# Tuning a nanobody against a Prunus RNA ligase family protein

A phenylalanine in a surface loop, with a helix running beside it, marks the site addressed here. The target is an RNA ligase/cyclic nucleotide phosphodiesterase family protein from Prunus, and the binder is a 120-residue nanobody. Every structure and binding effect described here is computed, not measured.

Target sequence: MENSVQDTLEELLESKDERQTYSLWAIPTDDVSCRIKKLMEGLRAEFGGPKIEPHITLTGSIRMSPDDVLNKFEALEDPIQGYVPKVEAVITRRSYYQCVCILFQQPYFKKMYEILDYCCRHFDMFSHDLPHLALLYGNLTEEKRKRAQEKVSILDESITDLSFPIASVALYKTNYQDKTLKSWEKIAQKILRPR

Starting nanobody: QVQLQESGGGLVQAGGSLRLSCAASGSFSFIFSTGWYRQAPGKEREFVAGIYFNGSTGYADSVKGRFTISRDNDTVYLQMNSLKPEDTAVYYCAAAVILRDSGSYGDNYWGQGTQVTVSS

The predicted pose of the binder on its target:
């Protein structure tokens, strides 16, 4: 009996020691998320791509075992501290995961940098990426990317005036081999207090 | 356009040192961060060291205490001491860069890589 329990525990522990890929996300409030989802739906209707949950990546491509990443996430202190990101611009990129993005104010408003730095250090990571929220994933031509960028203004005229209150931080398991995002899974979430 | 050029790779004996350079050139407004990554044959690309615009640095556990990242203007350096055979890889620099271009506020750029080989 004791050996059988020990064997089962060892099998579970060995399974959980396998390194996998995770991302830490900031999740906006429900009203902002709903507005962004509507915008995303309009973009996908014309340009395609998978359905995306609205988020700002605080630390991406974390390579850890499931147990280690969960322990790190549970130890994470509120990185947002009531900060409200503000939209700087809507841009395009050649990267599949950032085809059309919202950029947040950064060179002149150090708080987003401090949040990213804290989160990355907490997970022993470094972010070489600017704070952003992707609106569309895709491999579009330059012409189509420009049209998609212009479409954002048509779909939501005041998007560049938007403030992004953050309701929670979430840990997601990601798989960059899966372009449909169907295997992407929320592992844990921490609701943040309003300030 | 922004280009990143790595240099300083080569063959070195275990325990030796190398200094890599990453020089940025082209039309850009601001470099938010620069990082070094490495990829050995048959392995995934992994983070090595990075430096933000304000001088703050980060290191992978496997290189802490042996590697030092620094910046002088638009050139980022990686001083690699006490090199081990497992440090053998192609080393890439990558930077997050702010551009003043309609429709493209920022982007990520990668160099072509420089080979580091550490013999036992």
């Amino acid at each position: 009996m004791e050996n059988s329990v020990q064997d089962t525990l060892e099998e579970l522990l060995e399974s959980k020691d396998e390194r996998q890929t995770y991302s830490l996300w900031a999740i906006p409030t429900d009203d902002v998320s709903c507005r962004i989802k509507k915008l995303m739906e309009g973009l996908r209707a014309e340009f395609g791509g998978p359905k995306i949950e609205p988020h700002i990546t605080l630390t991406g491509s974390i390579r850890m075992s499931p147990d280690d990443v969960l322990n790190k996430f549970e130890a994470l202190e509120d990185p947002i501290q009531g900060y409200v990101p503000k939209v700087e611009a809507v841009i395009t990129r050649r990267s599949y995961y950032q085809c059309v993005c919202i950029l947040f104010q950064q060179p002149y408003f150090k708080k987003m940098y401090e949040i990213l730095d804290y989160c990355c250090r907490h997970f022993d990571m470094f972010s070489h990426d600017l704070p952003h929220l992707a609106l569309l994933y895709g491999n579009l031509t330059e012409e189509k990317r420009k049209r998609a960028q212009e479409k954002v203004s048509i779909l939501d005229e005041s998007i560049t005036d938007l403030s992004f209150p953050i309701a929670s931080v979430a840990l997601y398991k990601t798989n960059y081999q899966d372009k449909t995002l169907k295997s992407w899974e929320k592992i844990a979430q921490k609701i943040l207090r309003p300030r | 356009q922004v280009q990143l050029q790595e240099s300083g790779g080569g063959l070195v004996q275990a325990g030796g040192s190398l200094r890599l350079s990453c020089a940025a050139s082209g039309s850009f407004s601001f470099i938010f961060s620069t990082g070094w990554y490495r990829q050995a044959p048959g392995k995934e690309r992994e983070f090595v060291a990075g430096i933000y615009f304000n001088g703050s640095t980060g290191y992978a556990d496997s290189v802490k205490g042996r590697f030092t990242i620094s910046r002088d203007n638009d050139t980022v350096y990686l001083q690699m001491n006490s090199l081990k055979p497992e440090d053998t890889a192609v080393y890439y620099c990558a930077a997050a860069v702010i551009l003043r271009d309609s429709g493209s506020y920022g982007d990520n750029y990668w160099g072509q890589g420089t080979q580091v080989t550490v013999s036992s």

Numbering runs sequentially along each chain, not by an antibody scheme. Target residues are always labelled as such; all others are the binder's.

At the start, framework residues F47 and Y37 lie against target F126 (that phenylalanine) and target H128, respectively. Of the nanobody's binding loops, CDR1 and CDR2 meet the helix carrying target Y113, D117 and R121, while CDR3 reaches target I91 and R93. Each round mutates the reference, meaning the best design so far.

1. S56N and V97I come together. S56 in CDR2 hydrogen-bonds to target R121, and V97 in CDR3 only grazes target L130. Under this variant, interaction with the target is predicted to be favoured, and it becomes the reference. N56 lies against target D117 and R121 and hydrogen-bonds to the aspartate, while I97 stays marginal. The binder shifts, bringing F30 and I98 onto target Y113 and taking Y52 off it. The longer amide may suit this charged patch, though neither mutation is tested alone.

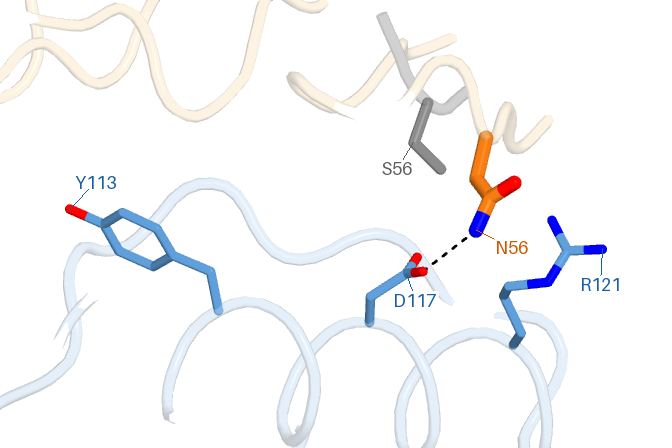
S56N beside target Y113, D117 and R121, with the old side chain gray, the new one orange and target residues blue. Each close-up shows one of several predicted models, with close polar atoms joined by dashes; some don't hold up in repeat predictions, and the text doesn't count them.

2. F32L, Y52F and N108S touch every CDR. F32 contacts target Y113 and L130, and N108 brushes target H128. Y52 rests on target D117 and F126 and hydrogen-bonds to the backbone of target S127. This variant, set against the reference, is a weaker predicted binder and is dropped. L32 loses target L130, as does A96, and F52 lacks the hydroxyl for its hydrogen bond. These losses may outweigh F52 reaching target Y113 and S108 bonding to the backbone of target H128.

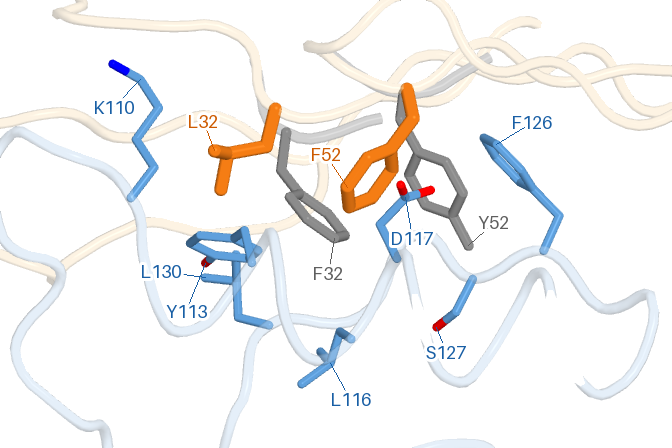
Y52F and F32L among target Y113, D117, F126, S127 and L130.

3. Y52F returns, with G58V and I98L. Y52 has the same partners as before, G58 has no steady contact, and I98 leans on target Y113 and L130. With these installed, the nanobody is expected to prove a superior binder, and all three carry forward. F52 sits against target D117, C120 and F126, V58 reaches target D124 and M125, and L98 merely skims target Q106. Valine plausibly adds contact surface where glycine offers none, but the credit belongs to the set.

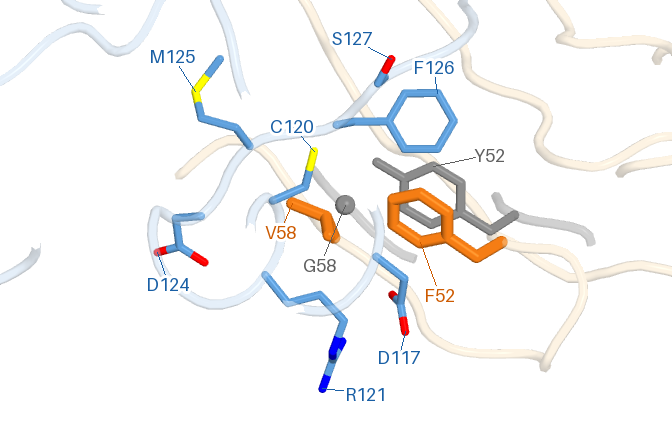
Y52F and G58V with target D117, C120, D124, M125 and F126.

4. G50L and A96T enlarge two small residues. G50 in CDR2 grazes target F126, and A96 in CDR3 nestles against target H128 and D129. For binding to the target, the pair is predicted to be highly detrimental and is discarded. L50 meets target H128, T96 moves to target L130, and the binder shifts, pulling S33 off target F126 and S127. The added bulk probably keeps the target loop from seating as before.

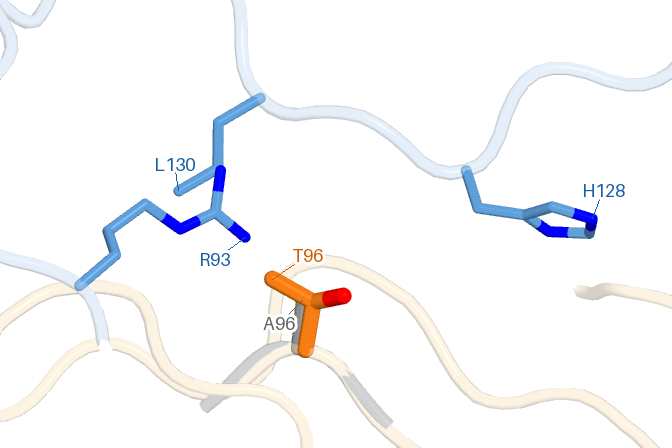
A96T near target R93, H128 and L130, with the old binder laid onto the new pose.

5. G35P alters a CDR1 glycine that lightly touches target F126. Carrying G35P, the binder forms a modelled interaction far weaker than that of the reference, so glycine stays. P35 gains contact with target F126 and H128, while D107 stops resting against target R93. Extra contact need not help: proline's ring may crowd the target loop or strain the binder's backbone.

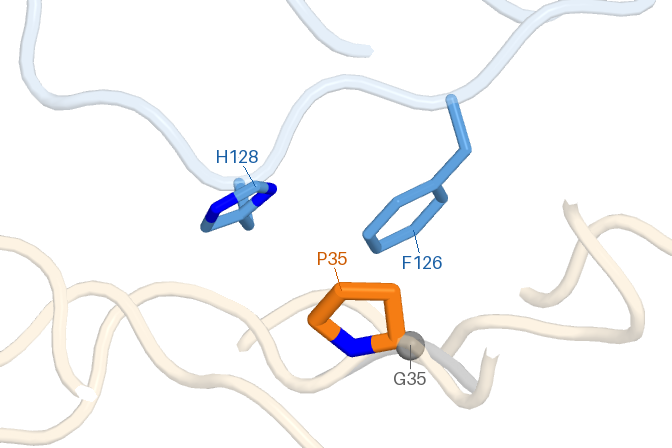
G35P next to target F126 and H128.

6. F53S removes a CDR2 ring that lies along target K110. In this variant, the binder's computed hold on the target is much weaker, and F53 is retained. S53 scarcely reaches target D117. Both N54 and N56 lose their hydrogen bonds to that aspartate, and S33 loses its bond to target S127. The ring therefore seems to brace its neighbours as well as cover the lysine's hydrocarbon stem.

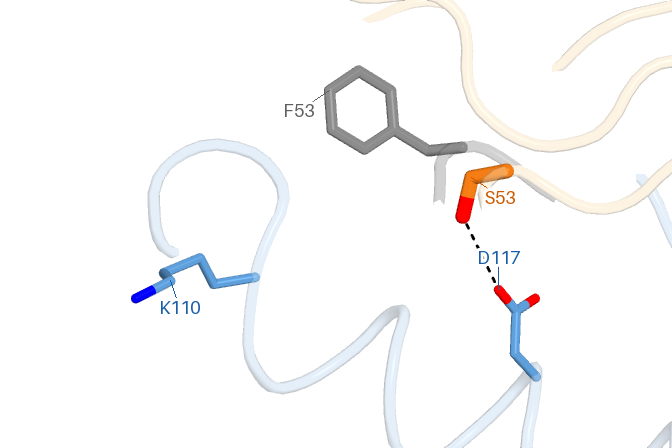
F53S with target K110 and D117.

7. I51Y, I97L and Y105M are combined. I51 and I97 only brush target F126 and L130, respectively, while Y105 spreads over target strand residues E88, A89, I91 and L103. Under this variant, interaction is predicted to be strongly disfavoured, and the reference stands. No reliable binding pose emerges, so there are no new contacts to read. Flexible methionine may be a poor substitute for a flat ring, but the other mutations could equally be responsible.

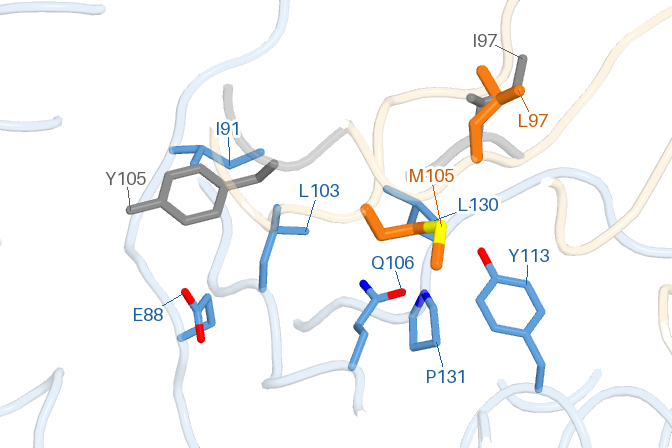
Y105M and I97L laid onto the earlier design's pose, near target E88, I91, L103 and L130.

8. G35L puts a branched side chain where glycine just reaches target F126. This variant, set against the reference, is a far weaker binder in the model and is set aside. L35 finds no steady partner, and the binder shifts, separating S33 from target F126 and S127 and Y37 from target H128. Taken with G35P, this suggests too little room here for a sizeable side chain.

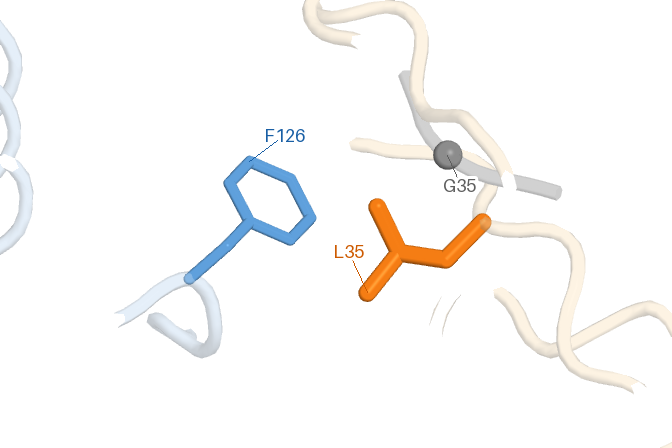
G35L beside target F126.

9. F52M accompanies D107P. F52 contacts target D117, C120 and F126, and D107 forms a salt bridge with target R93. With both installed, the nanobody is expected to prove a greatly inferior binder, and neither is kept. The complex cannot be modelled with confidence. Losing the ring, losing the charge pair or stiffening CDR3 could each explain the result.

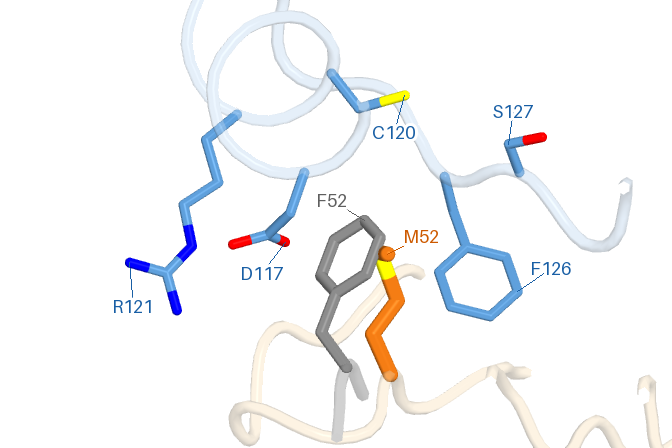
F52M among target D117, C120, R121 and F126.

10. N56Y and A94H each introduce a ring. N56 touches target R121 and hydrogen-bonds to target D117, while A94 abuts target H128. For predicted binding, the pair is severely detrimental and is rejected. Y56 keeps target R121 but loses target D117, and the T57 backbone no longer bonds to the arginine. H94 still meets target H128, but A96 does not. Either ring may be too large for its place.

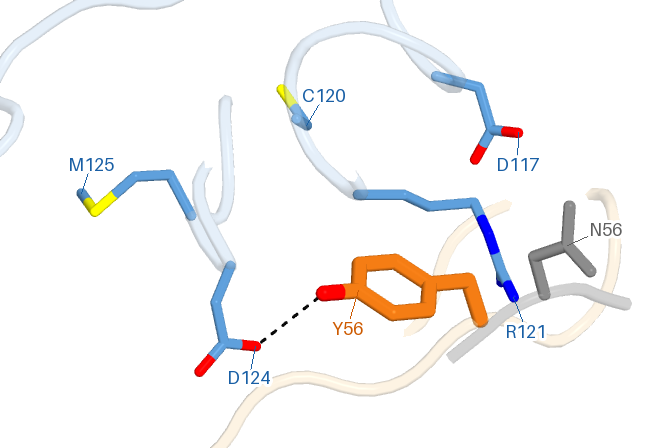
N56Y with target D117, R121, D124 and M125.

11. N54H, A96R and G106I arrive together. N54 hydrogen-bonds to target D117, A96 adjoins target H128 and D129, and the G106 backbone bonds to target R93. Carrying these, the binder forms a computed interaction much weaker than that of the reference, which stays. No trustworthy pose results. Arginine might seem a natural partner for target D129, but all three mutations add bulk, so crowding is a plausible cause.

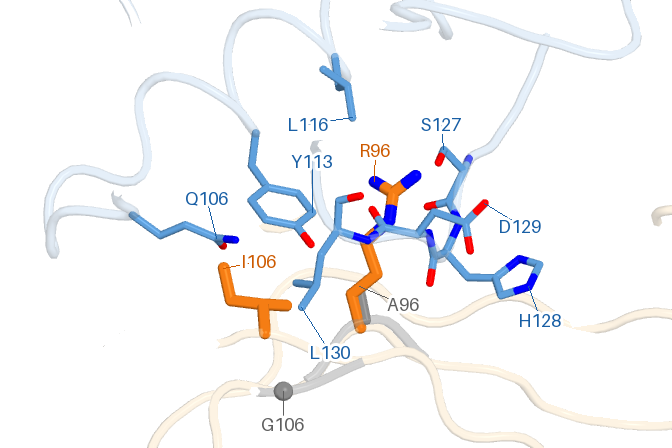
A96R and G106I laid onto the earlier design's pose, near target Q106, Y113, H128, D129 and L130.

12. G106A adds just a methyl group to the glycine whose backbone bonds to target R93. In this variant, the binder's predicted hold is weaker, so G106 remains. A106 loses that bond and only grazes target L130, while Y105 leaves target A89 and I91. Glycine probably permits a CDR3 shape that positions Y105, which would also fit the round containing G106I.

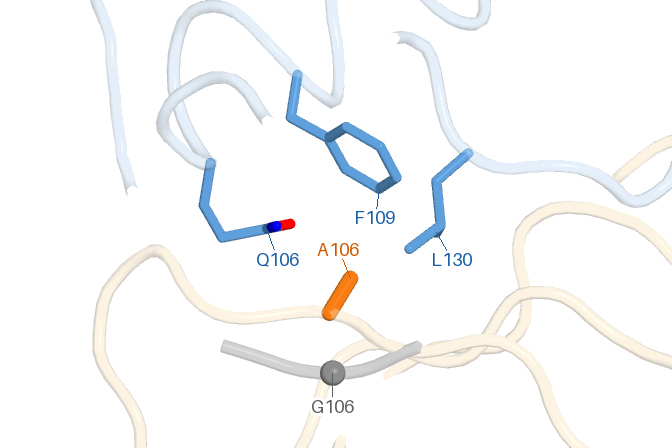
G106A near target Q106, F109 and L130, with the old binder laid onto the new pose.

13. F52A trims away the ring that meets target D117, C120 and F126. Under this variant, interaction is computed to be heavily disfavoured, and F52 is kept. There is no dependable pose to inspect, but this time the mutation stands alone. The ring likely fills the space between the target's helix and loop, which a methyl group cannot span.

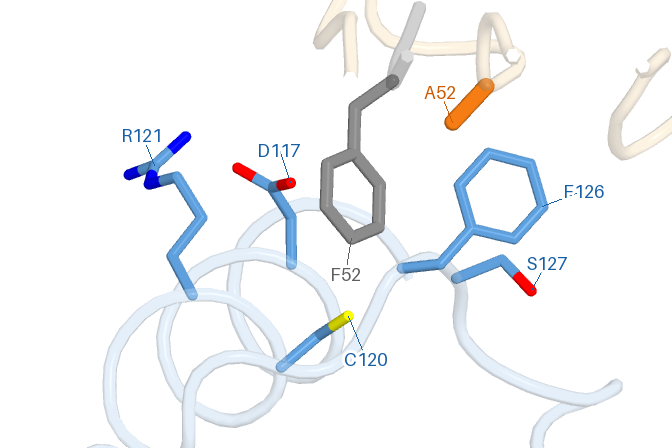
F52A among target D117, C120, R121 and F126.

14. S33G is paired with F53I. S33 touches target F126 and hydrogen-bonds to the backbone of target S127, and F53 lies along target K110. This variant, set against the reference, is a weaker predicted binder and goes no further. G33 only skims target F126 and H128, and I53 trades the lysine contact for a backbone hydrogen bond to target D117. The missing hydroxyl and the missing ring may both contribute.

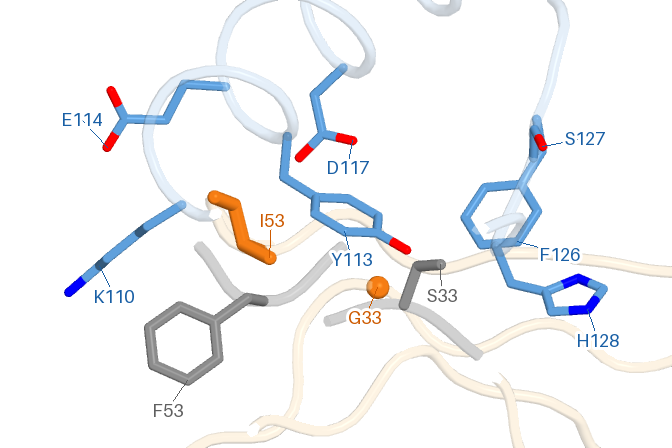
S33G and F53I with target K110, D117, F126, S127 and H128.

15. F32L is now tried alone, replacing a CDR1 ring that rests on target Y113. With F32L installed, the nanobody is predicted to prove a superior binder, and it becomes the reference. L32 keeps that contact, while S33 gains a hydrogen bond to target Y113 and F52 also closes against it. The smaller leucine seems to let its neighbours gather around the tyrosine. This casts suspicion on N108S in round 2, although the surrounding sequence differs there.

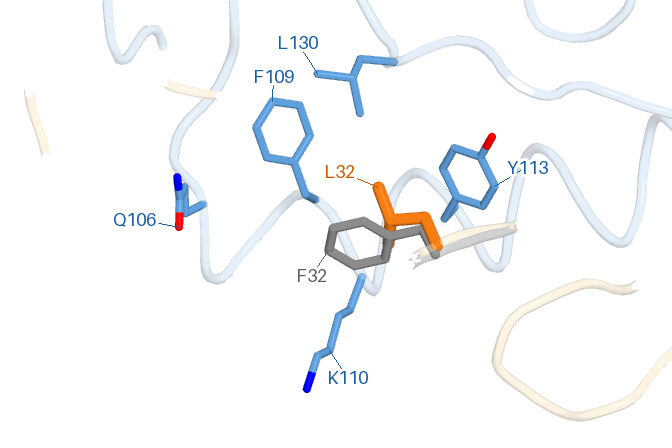
F32L near target F109, K110, Y113 and L130.

16. L99F changes a CDR3 residue whose backbone hydrogen-bonds to target Q106. For binding to the target, L99F is modelled as detrimental, and leucine stays. F99 makes the same backbone bond and nothing changes elsewhere, so the contacts do not explain the loss.

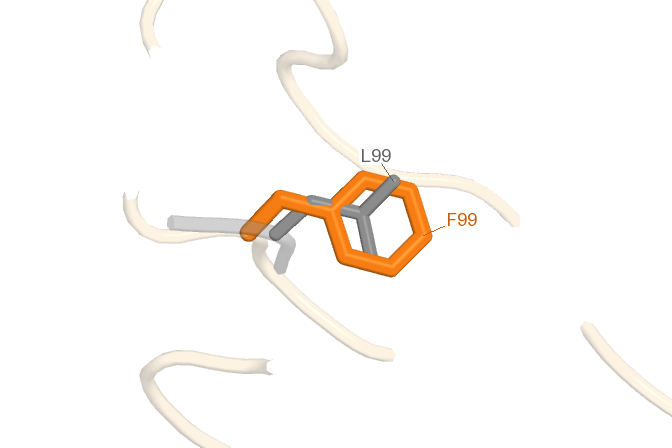
L99F, with no target residue near enough to be drawn.

17. I51D and F53L both fall in CDR2. I51 grazes target F126, and F53 now covers target K110, Y113 and E114. Carrying the pair, the binder forms a predicted interaction far weaker than that of the reference, and neither mutation is adopted. The model finds no convincing placement. A charge at the typically inward-facing position 51 may unsettle CDR2, and leucine may cover the helix less well than phenylalanine.

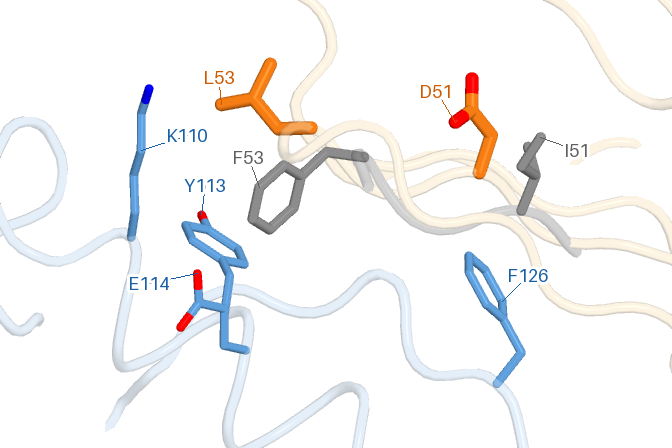
F53L and I51D with target K110, Y113, E114 and F126.

The best design overall is the reference from round 15, carrying F32L, Y52F, S56N, G58V, V97I and I98L. It is predicted to bind far better than the starting nanobody, with a confidently modelled interface.

Final nanobody: QVQLQESGGGLVQAGGSLRLSCAASGSFSFILSTGWYRQAPGKEREFVAGIFFNGNTVYADSVKGRFTISRDNDTVYLQMNSLKPEDTAVYYCAAAILLRDSGSYGDNYWGQGTQVTVSS

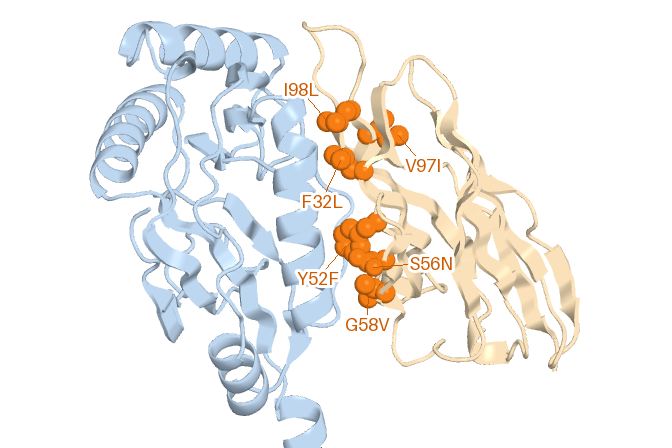
The whole final complex, with the target pale blue, the binder pale orange and side chains that differ from the start as orange spheres.

Along the target helix, the predictions favour aromatic rings flanked by compact polar groups. F52 bridges target Y113, D117 and C120 to target F126, and F53 covers target K110, Y113 and E114. N54 and N56 supply amides for target D117, and S33 hydrogen-bonds to target Y113 and S127. Leucine is preferred to phenylalanine at position 32, and V58 offers a small hydrophobic surface to target R121 and M125, though its own contribution is not isolated.

Around target F126 and H128, the predictions favour small residues at 35, 50, 94 and 96, alongside the framework rings Y37, F47 and W110. The evidence is direct for G35 and comes from combined mutations for the other small residues. In CDR3, the favoured arrangement lays Y105 across the target strands, with flexible G106 and acidic D107 engaging target R93.

The clearest things to avoid, by these predictions, are stripping the ring from 52 or 53 and replacing glycine at 35 or 106. Added bulk facing the target loop also calls for caution, even when it creates new contacts.